A tyrosine on a β-strand lay in the middle of the binding site, flanked in sequence by a serine and an aspartate. It belonged to a PadR family transcriptional regulator from Eubacteriales, and the binder was a nanobody. Binding was never measured: every structure and outcome described here was computed.

Target sequence: MANRSNFYKLEMLILSILKKEDCYGYQITKSIKERSKGVISVGDGTMYNILYKMMDEGFVSSYDKIVGRKVRVYYHLEESGRKYLDEL

Starting nanobody: QVQLVESGGGLVQPGGSLRLSCAASGFTFRHHSMNWVRQPPGKGLEWVSGINTGGTIKTYADSVEGRFTIIRDNDKKMVYLQMTSLKTEDTAVYYCARYNKFSEDATLAHEGQGTQVTVSS

This is the structural model for those sequences.
Amino acid sequence: MANRSNFYKLEMLILSILKKEDCYGYQITKSIKERSKGVISVGDGTMYNILYKMMDEGFVSSYDKIVGRKVRVYYHLEESGRKYLDEL
Amino acid sequence: QVQLVESGGGLVQPGGSLRLSCAASGFTFRHHSMNWVRQPPGKGLEWVSGINTGGTIKTYADSVEGRFTIIRDNDKKMVYLQMTSLKTEDTAVYYCARYNKFSEDATLAHEGQGTQVTVSS
Repeated sequence: MANRSNFYKLEMLILSILKKEDCYGYQITKSIKERSKGVISVGDGTMYNILYKMMDEGFVSSYDKIVGRKVRVYYHLEESGRKYLDEL
Repeated sequence: QVQLVESGGGLVQPGGSLRLSCAASGFTFRHHSMNWVRQPPGKGLEWVSGINTGGTIKTYADSVEGRFTIIRDNDKKMVYLQMTSLKTEDTAVYYCARYNKFSEDATLAHEGQGTQVTVSS
């Protein structure tokens, strides 16, 4: 179905974004919107569900970056995720 | 109910070693990056070390880098802090911590009573 095809496109897009550099949630959302020329706008809930699924699969991990008193949660492409992305 | 239970503290001489443990329950542990923070006597909390959800990225405060190692075990829902070359200035109550919300102003929170580390000659 179209929803399933769109899910794989989002998963691949997120992995491609993280392949270039580690990103926090806002940066990922912004990059999706930019690369889709505004056609794809992903809600926080949907994005985090995809990220959590990829964390369960070992493709992505997250870490905290402490800047002064603020905490940003960054996402990182793991080697298994990079291999998965390269095989697509 | 979120619980973080720290253990492994004690009295040790300068140059000594300790391994702290943190048992986690009440949340999806593997979805959270984990941190150690400490509170020296009469002072506020300071961040010590952090580890990503997969255990492949570890970060340290300048004051402990090279001496402390953070470790996690997602199957056992445990976080550890291996401390070596301890100094008197490492004396503090140590807590494991996780972030308390998904927002731009998220802060680290601790839930447990902590474990006392005392480095004294």

Residues are numbered sequentially along each chain, without an antibody scheme. At the start, that tyrosine, target Tyr63, touched binder Ser33 and Ile57, while binder Thr53 and Ala106 paired backbone to backbone with target Ser62 and Val71. The target's acidic Asp56, Asp64 and Glu78 all had polar partners. Each step modified the baseline, the best design up to that point.

The first step combined Phe102→Arg with Glu104→Pro, and predicted affinity increased. Binder Phe102 had rested against target Tyr52, and binder Glu104 had formed a salt bridge with target Arg72. Neither new residue kept a consistent partner, although binder Ser33 gained a hydrogen bond to the backbone of target Asp64. These contacts did little to explain the gain. Both replacements entered the baseline.

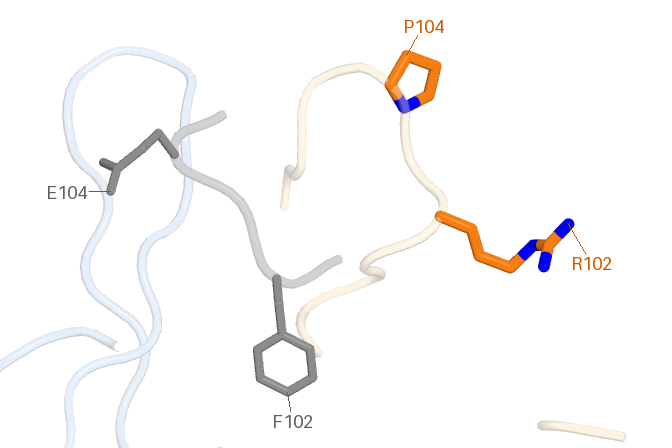
Phe102→Arg and Glu104→Pro, with old side chains in gray and new ones in orange; target residues, blue in close-ups, are too distant to appear here. Dashes in these pictures mark polar contacts in a single prediction; the text goes by what most predictions agree on, which may be fewer bonds.

Asn35→Tyr and Gly54→Asp together made the nanobody far less likely to bind, by the model. Binder Asn35 had hydrogen-bonded to target Asp64, and binder Gly54 had grazed target Ser61. The variant could not be placed reliably. A bulky ring may have crowded the first site, or an added acid may have suited this acidic surface poorly. Neither was kept.

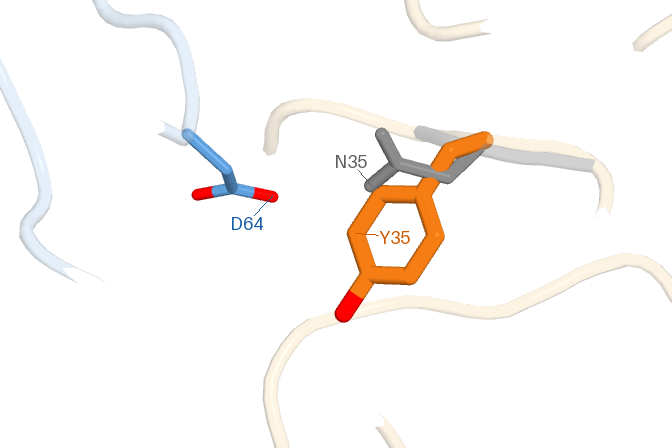
Asn35→Tyr, overlaid on the earlier pose beside target Asp64.

With Arg30→Tyr, the modelled interaction got weaker. The arginine's salt bridge to Asp56, on a target helix, gave way to simple packing, and binder Ser33 lost its bond to the target backbone. New packing appeared at binder positions 99, 101 and 102, but apparently could not make up for the polar contacts. Arginine stayed.

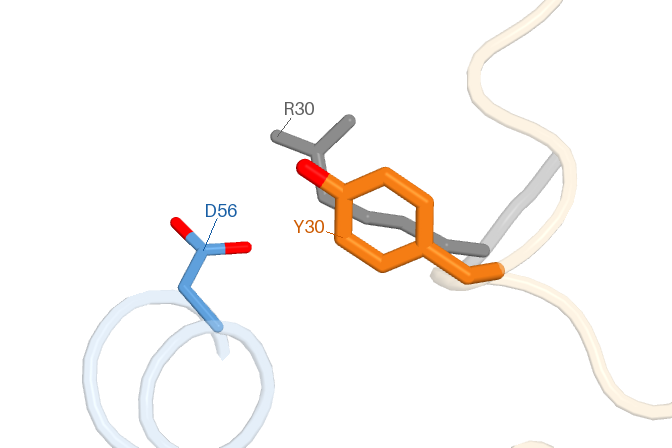
Arg30→Tyr next to target Asp56.

At the same position, Arg30→His left predicted affinity about the same, and the baseline was unchanged. Histidine made a hydrogen bond to target Asp56 in place of the salt bridge. Read alongside the tyrosine result, this suggested that the aspartate needed a polar bond, but not necessarily a full ion pair.

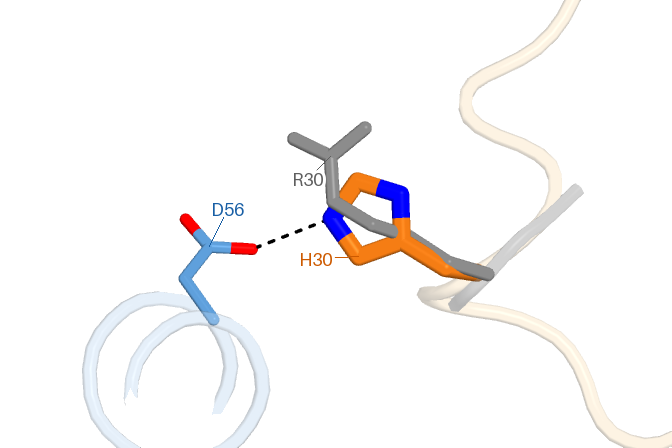
Arg30→His next to target Asp56.

The pair Ser33→Trp and Asp105→Ser was predicted to destabilize the complex greatly and was dropped. Binder Ser33 had lain against target Tyr63 and bonded to both the side chain and backbone of target Asp64, whereas binder Asp105 had only skimmed target Arg69 and Lys70. No dependable pose emerged. Tryptophan was plausibly too large for so central a position, though its effect was not isolated.

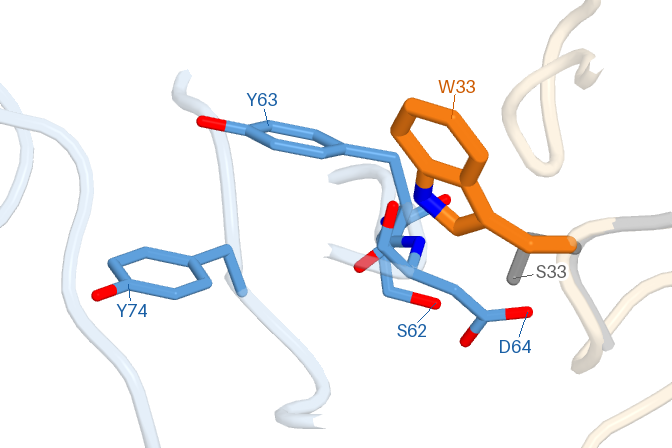
Ser33→Trp, overlaid on the earlier pose with target Ser62, Tyr63, Asp64 and Tyr74.

Next came Asn52→Ser, and the modelled interaction got stronger. The asparagine had hydrogen-bonded to target Ser61 and Glu78; serine gave those bonds up but still touched target Tyr63. Binder Tyr99 and Lys101 gained packing against target Asp64 and Val73, respectively, while binder Ser33 lost its backbone partner and binder Thr53 left target Met55. The shorter side chain may have let the surfaces settle together better. Because polar groups must shed water to pair, an interface hydrogen bond is not always a net gain. Serine was carried forward.

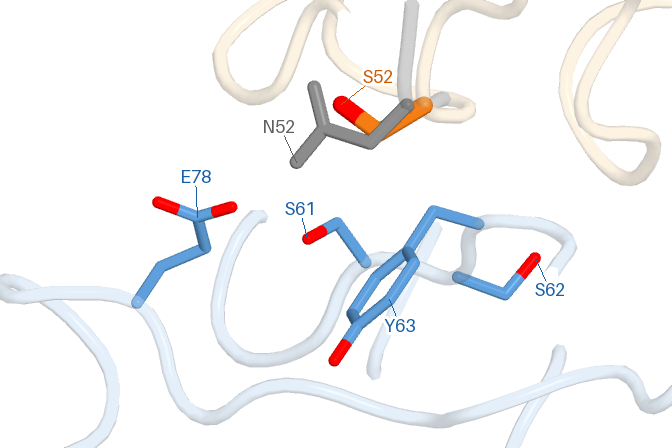
Asn52→Ser among target Ser61, Ser62, Tyr63 and Glu78.

Lys101→Pro was predicted to stabilize the complex and joined the baseline. Proline kept the lysine's backbone hydrogen bond to target Tyr48 and its packing with target Val73, but shed contacts with target Tyr52 and Ser62. Further along the loop, binder Asp105 gained a salt bridge to target Arg72, and binder Leu108 gained packing and a backbone pairing with target Arg69. Binder His31 and Tyr99 lost some packing. Proline restricts the backbone, so it may have held this loop in a shape that suited the target.

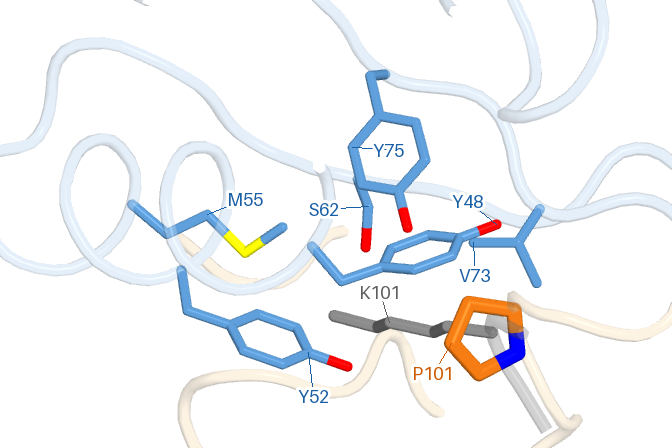
Lys101→Pro with target Tyr48, Tyr52, Met55, Ser62, Val73 and Tyr75.

Introducing Asn100→Asp and Thr107→Asp made no appreciable difference to the modelled interaction. Binder position 100 remained at the fringe of target Val73. Binder Thr107 had only brushed target Arg69 and Val71, whereas its replacement formed a salt bridge with target Lys70. Exposed ion pairs compete with water, which might explain the lack of benefit. The baseline stood.

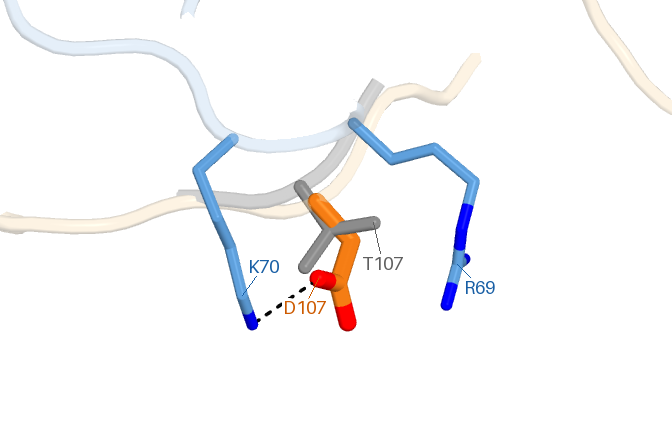
Thr107→Asp near target Arg69 and Lys70.

When Thr107→Asp was paired with Ser33→Ala, predicted affinity decreased sharply. The nanobody adopted a different pose: its residue 33 left target Tyr63 and Asp64 for target Val71, and its Asp107 scarcely reached target Lys70. With the whole binder repositioned, the loss could not be assigned to either replacement, and the pair was discarded.

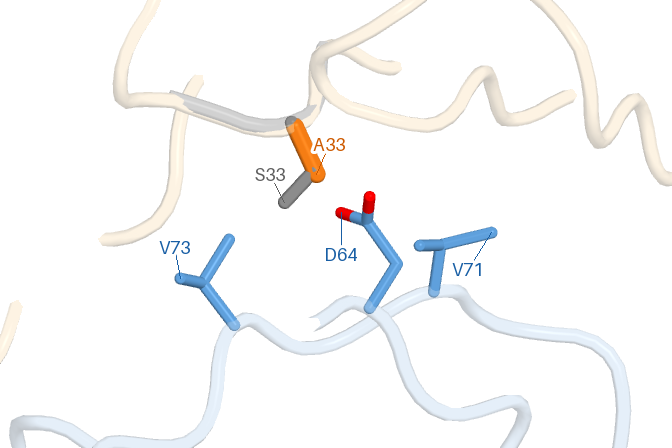
Ser33→Ala with target Asp64, Val71 and Val73, the old binder overlaid on the new pose.

Pro101→Trp made the modelled interaction much weaker. Tryptophan found no lasting partner, and the proline's contacts with target Tyr48 and Val73 disappeared. The losses spread along the loop: binder Arg102 left target Tyr48, binder Asp105 lost its salt bridge, and binder Leu108 lost its backbone pairing. This fitted the idea that proline, which was retained, organized its neighbours.

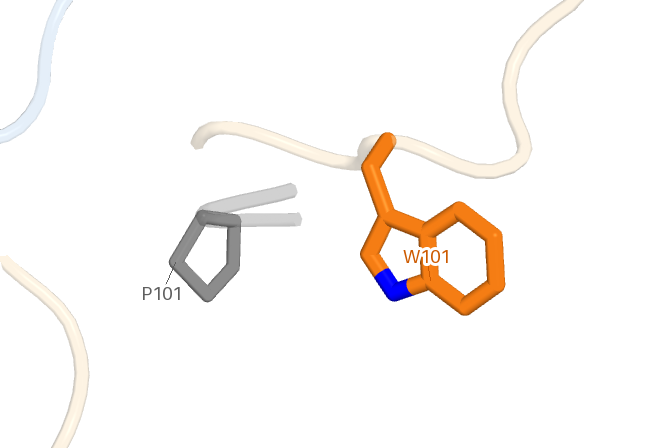
Pro101→Trp in overlay, with no target residue near enough to draw.

After Thr53→Met, the model rated the nanobody much less likely to bind. Methionine preserved the backbone pairing with target Ser62 and packed more widely, reaching target Met55 and Ser61. However, the threonine's additional hydrogen bond to the Ser62 backbone vanished, and binder Pro101 lost hold of target Tyr48 and Val73. A small hydroxyl-bearing residue seemed to suit this strand better than a long nonpolar one, and threonine remained.

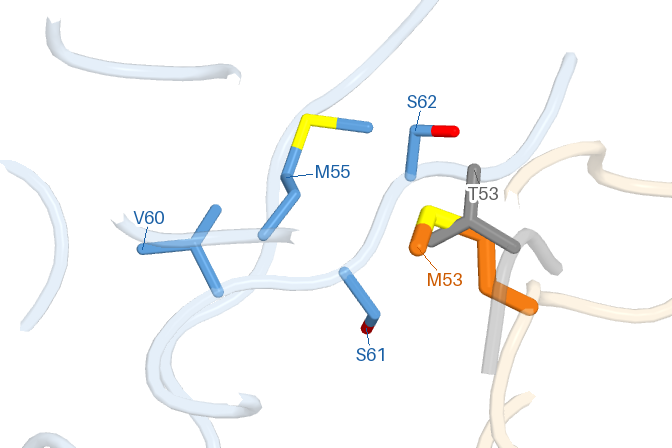
Thr53→Met beside target Met55, Val60, Ser61 and Ser62.

Ser33→Ala and Asn100→Asp were then combined, and predicted affinity increased. Alanine stayed against target Tyr63 without the serine's hydrogen bond to target Asp64, while binder Asp100 still hardly touched target Val73. Binder His31 and Pro101 gained packing with target Asp56 and Tyr48, respectively, and the salt bridge from binder Asp105 was lost. Both replacements were adopted. Each had already been tried on the same baseline with Thr107→Asp, without benefit, so judging either from one pairing would have been misleading.

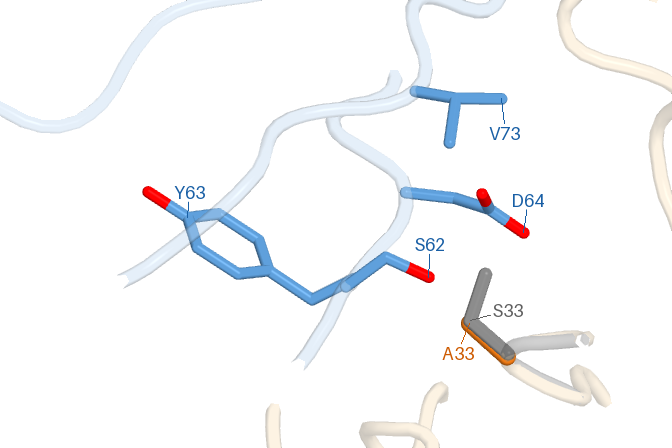
Ser33→Ala among target Ser62, Tyr63, Asp64 and Val73.

Lys58→Thr with Ala109→Ser was predicted to destabilize the complex severely. Neither binder position had a persistent contact with the target before or after, yet the pose changed. An indirect effect on the nanobody's shape was possible, but the contacts offered no explanation. Both original residues were kept.

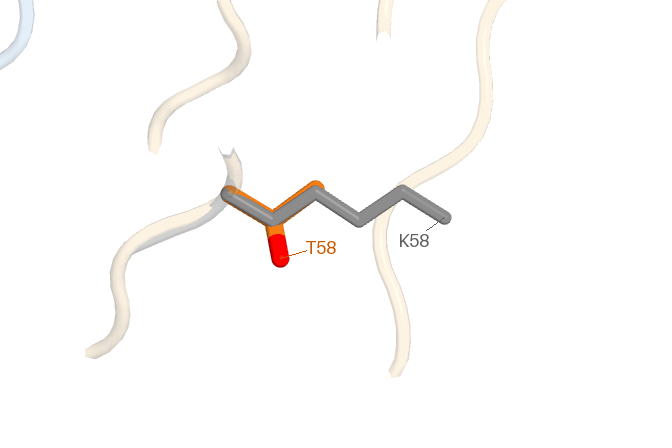
Lys58→Thr in overlay, with no target residue within drawing range.

Under Pro101→Met, predicted affinity decreased. Methionine still lay against target Tyr48 but lacked the backbone hydrogen bond to it and the packing with target Val73. Binder Tyr99 picked up that valine, while binder Arg102 lost target Tyr48. Proline stayed, having now fared better than lysine, tryptophan and methionine, probably because its compact, constrained ring mattered more here than reach.

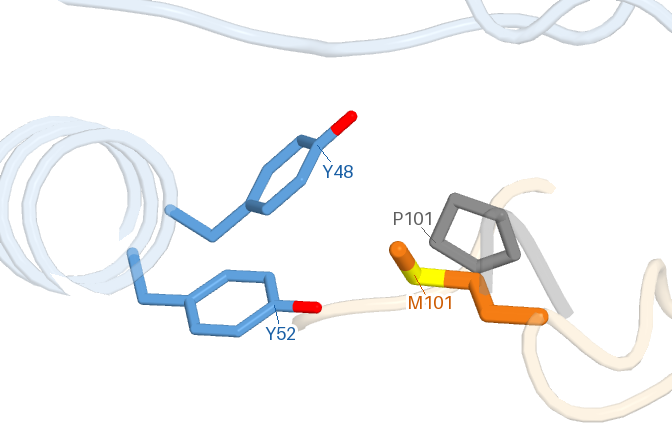
Pro101→Met in overlay, with target Tyr48 and Tyr52.

The charge reversal Arg102→Glu left the modelled interaction far weaker. Arginine had rested on target Tyr48; glutamate instead formed a salt bridge with target Lys70 in a different pose. Arginine's flat, positive head group generally suits an aromatic ring, and the acid may have favored a poorer arrangement near the lysine. The baseline kept arginine.

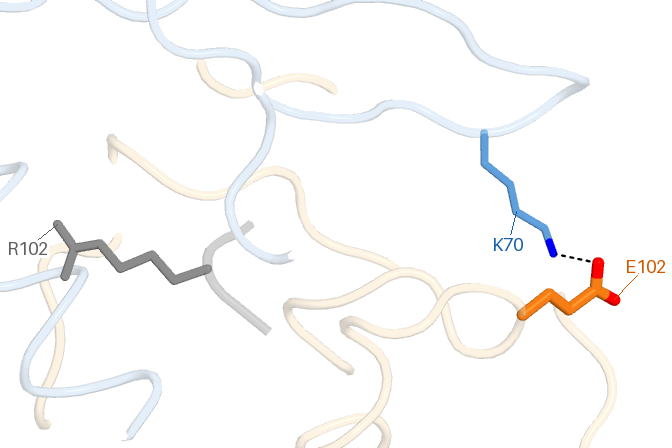
Arg102→Glu with target Lys70, the old binder overlaid on the new pose.

Ala33→Ser together with Arg102→Gly made binding less likely, by the model. Serine restored the hydrogen bond to target Asp64, but glycine had almost no contact with target Tyr48. Binder Pro101 lost its bond to that tyrosine, and binder Thr56 its bond to target Glu78. New contacts from binder Asp105 and Ala106, including a salt bridge to target Arg72, apparently did not compensate. Either replacement could have been responsible, and neither was taken up.

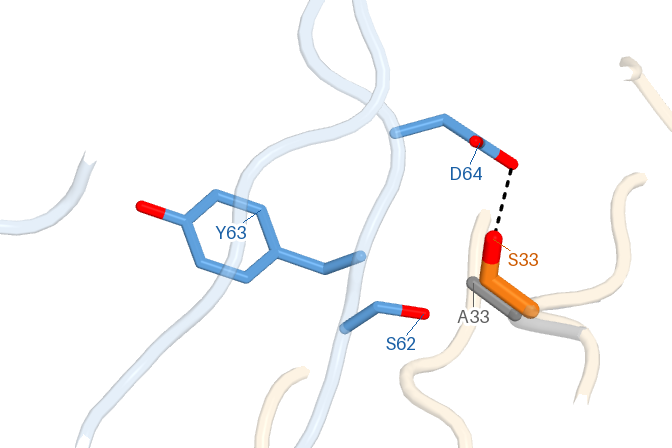
Ala33→Ser beside target Ser62, Tyr63 and Asp64.

With Asp100→Gly and Thr107→Tyr, predicted affinity decreased steeply. Both original binder residues had made only glancing contact. In the altered pose, the tyrosine packed against target Lys70 and hydrogen-bonded to it, while the glycine just reached target Tyr48. Glycine might have loosened the loop, or the larger ring might have displaced it. The pair was rejected.

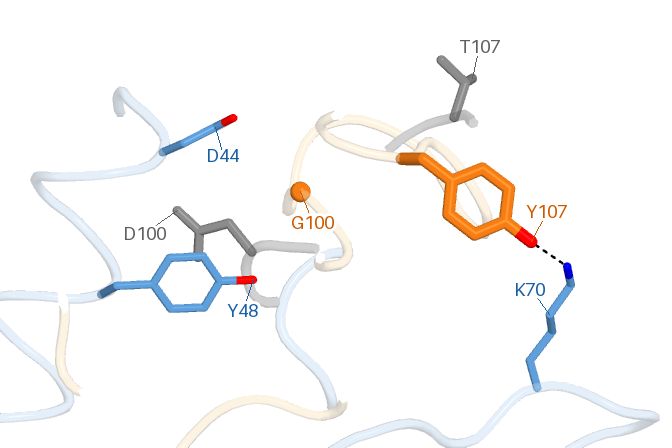
Asp100→Gly and Thr107→Tyr in overlay, with target Asp44, Tyr48 and Lys70.

The best design overall carried Ser33→Ala, Asn52→Ser, Asn100→Asp, Lys101→Pro, Phe102→Arg and Glu104→Pro. By the model, it was far more likely to bind than the starting nanobody, and its interface was predicted with confidence.

Final nanobody: QVQLVESGGGLVQPGGSLRLSCAASGFTFRHHAMNWVRQPPGKGLEWVSGISTGGTIKTYADSVEGRFTIIRDNDKKMVYLQMTSLKTEDTAVYYCARYDPRSPDATLAHEGQGTQVTVSS

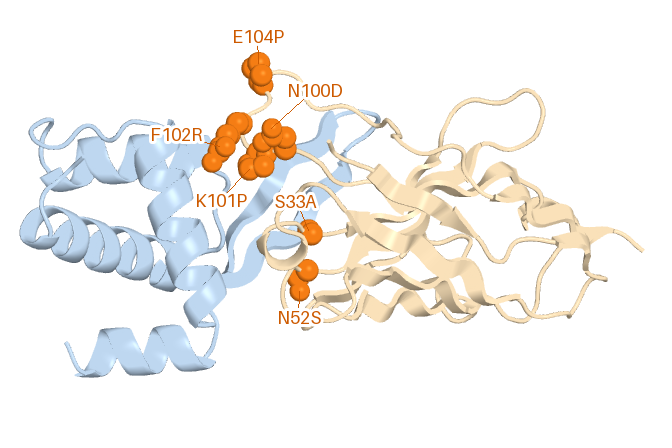
The whole final complex, with the target in pale blue, the binder in pale orange and side chains that differ from the start as orange spheres.

The predictions favored a binder that paired with the target's backbone, through binder Thr53, Ala106 and Leu108 to target Ser62, Val71 and Arg69, respectively. Around target Tyr63 they favored small binder residues: serine at 52, threonine at 53 and, in company with Asp100, alanine at 33. Target Asp56 was best served by a polar bonding partner at binder position 30, either arginine or histidine. Near target Tyr48 and Val73, the preferred binder residues were proline at 101 and arginine at 102. Binder His31, Asn35 and Thr56 supplied hydrogen bonds to the target's acids, and binder Trp47, Ile57 and Tyr99 covered target Ile66, Tyr63 and Val71, although none of these was varied alone.

The predictions disfavored long or bulky side chains at binder positions 53 and 101, tyrosine at 30 and glutamate at 102. On the less certain evidence of paired replacements, they also disfavored large rings at 33, 35 and 107. New contacts with target Lys70 never accompanied an improvement, and every variant that moved to a different pose was predicted to bind far more weakly.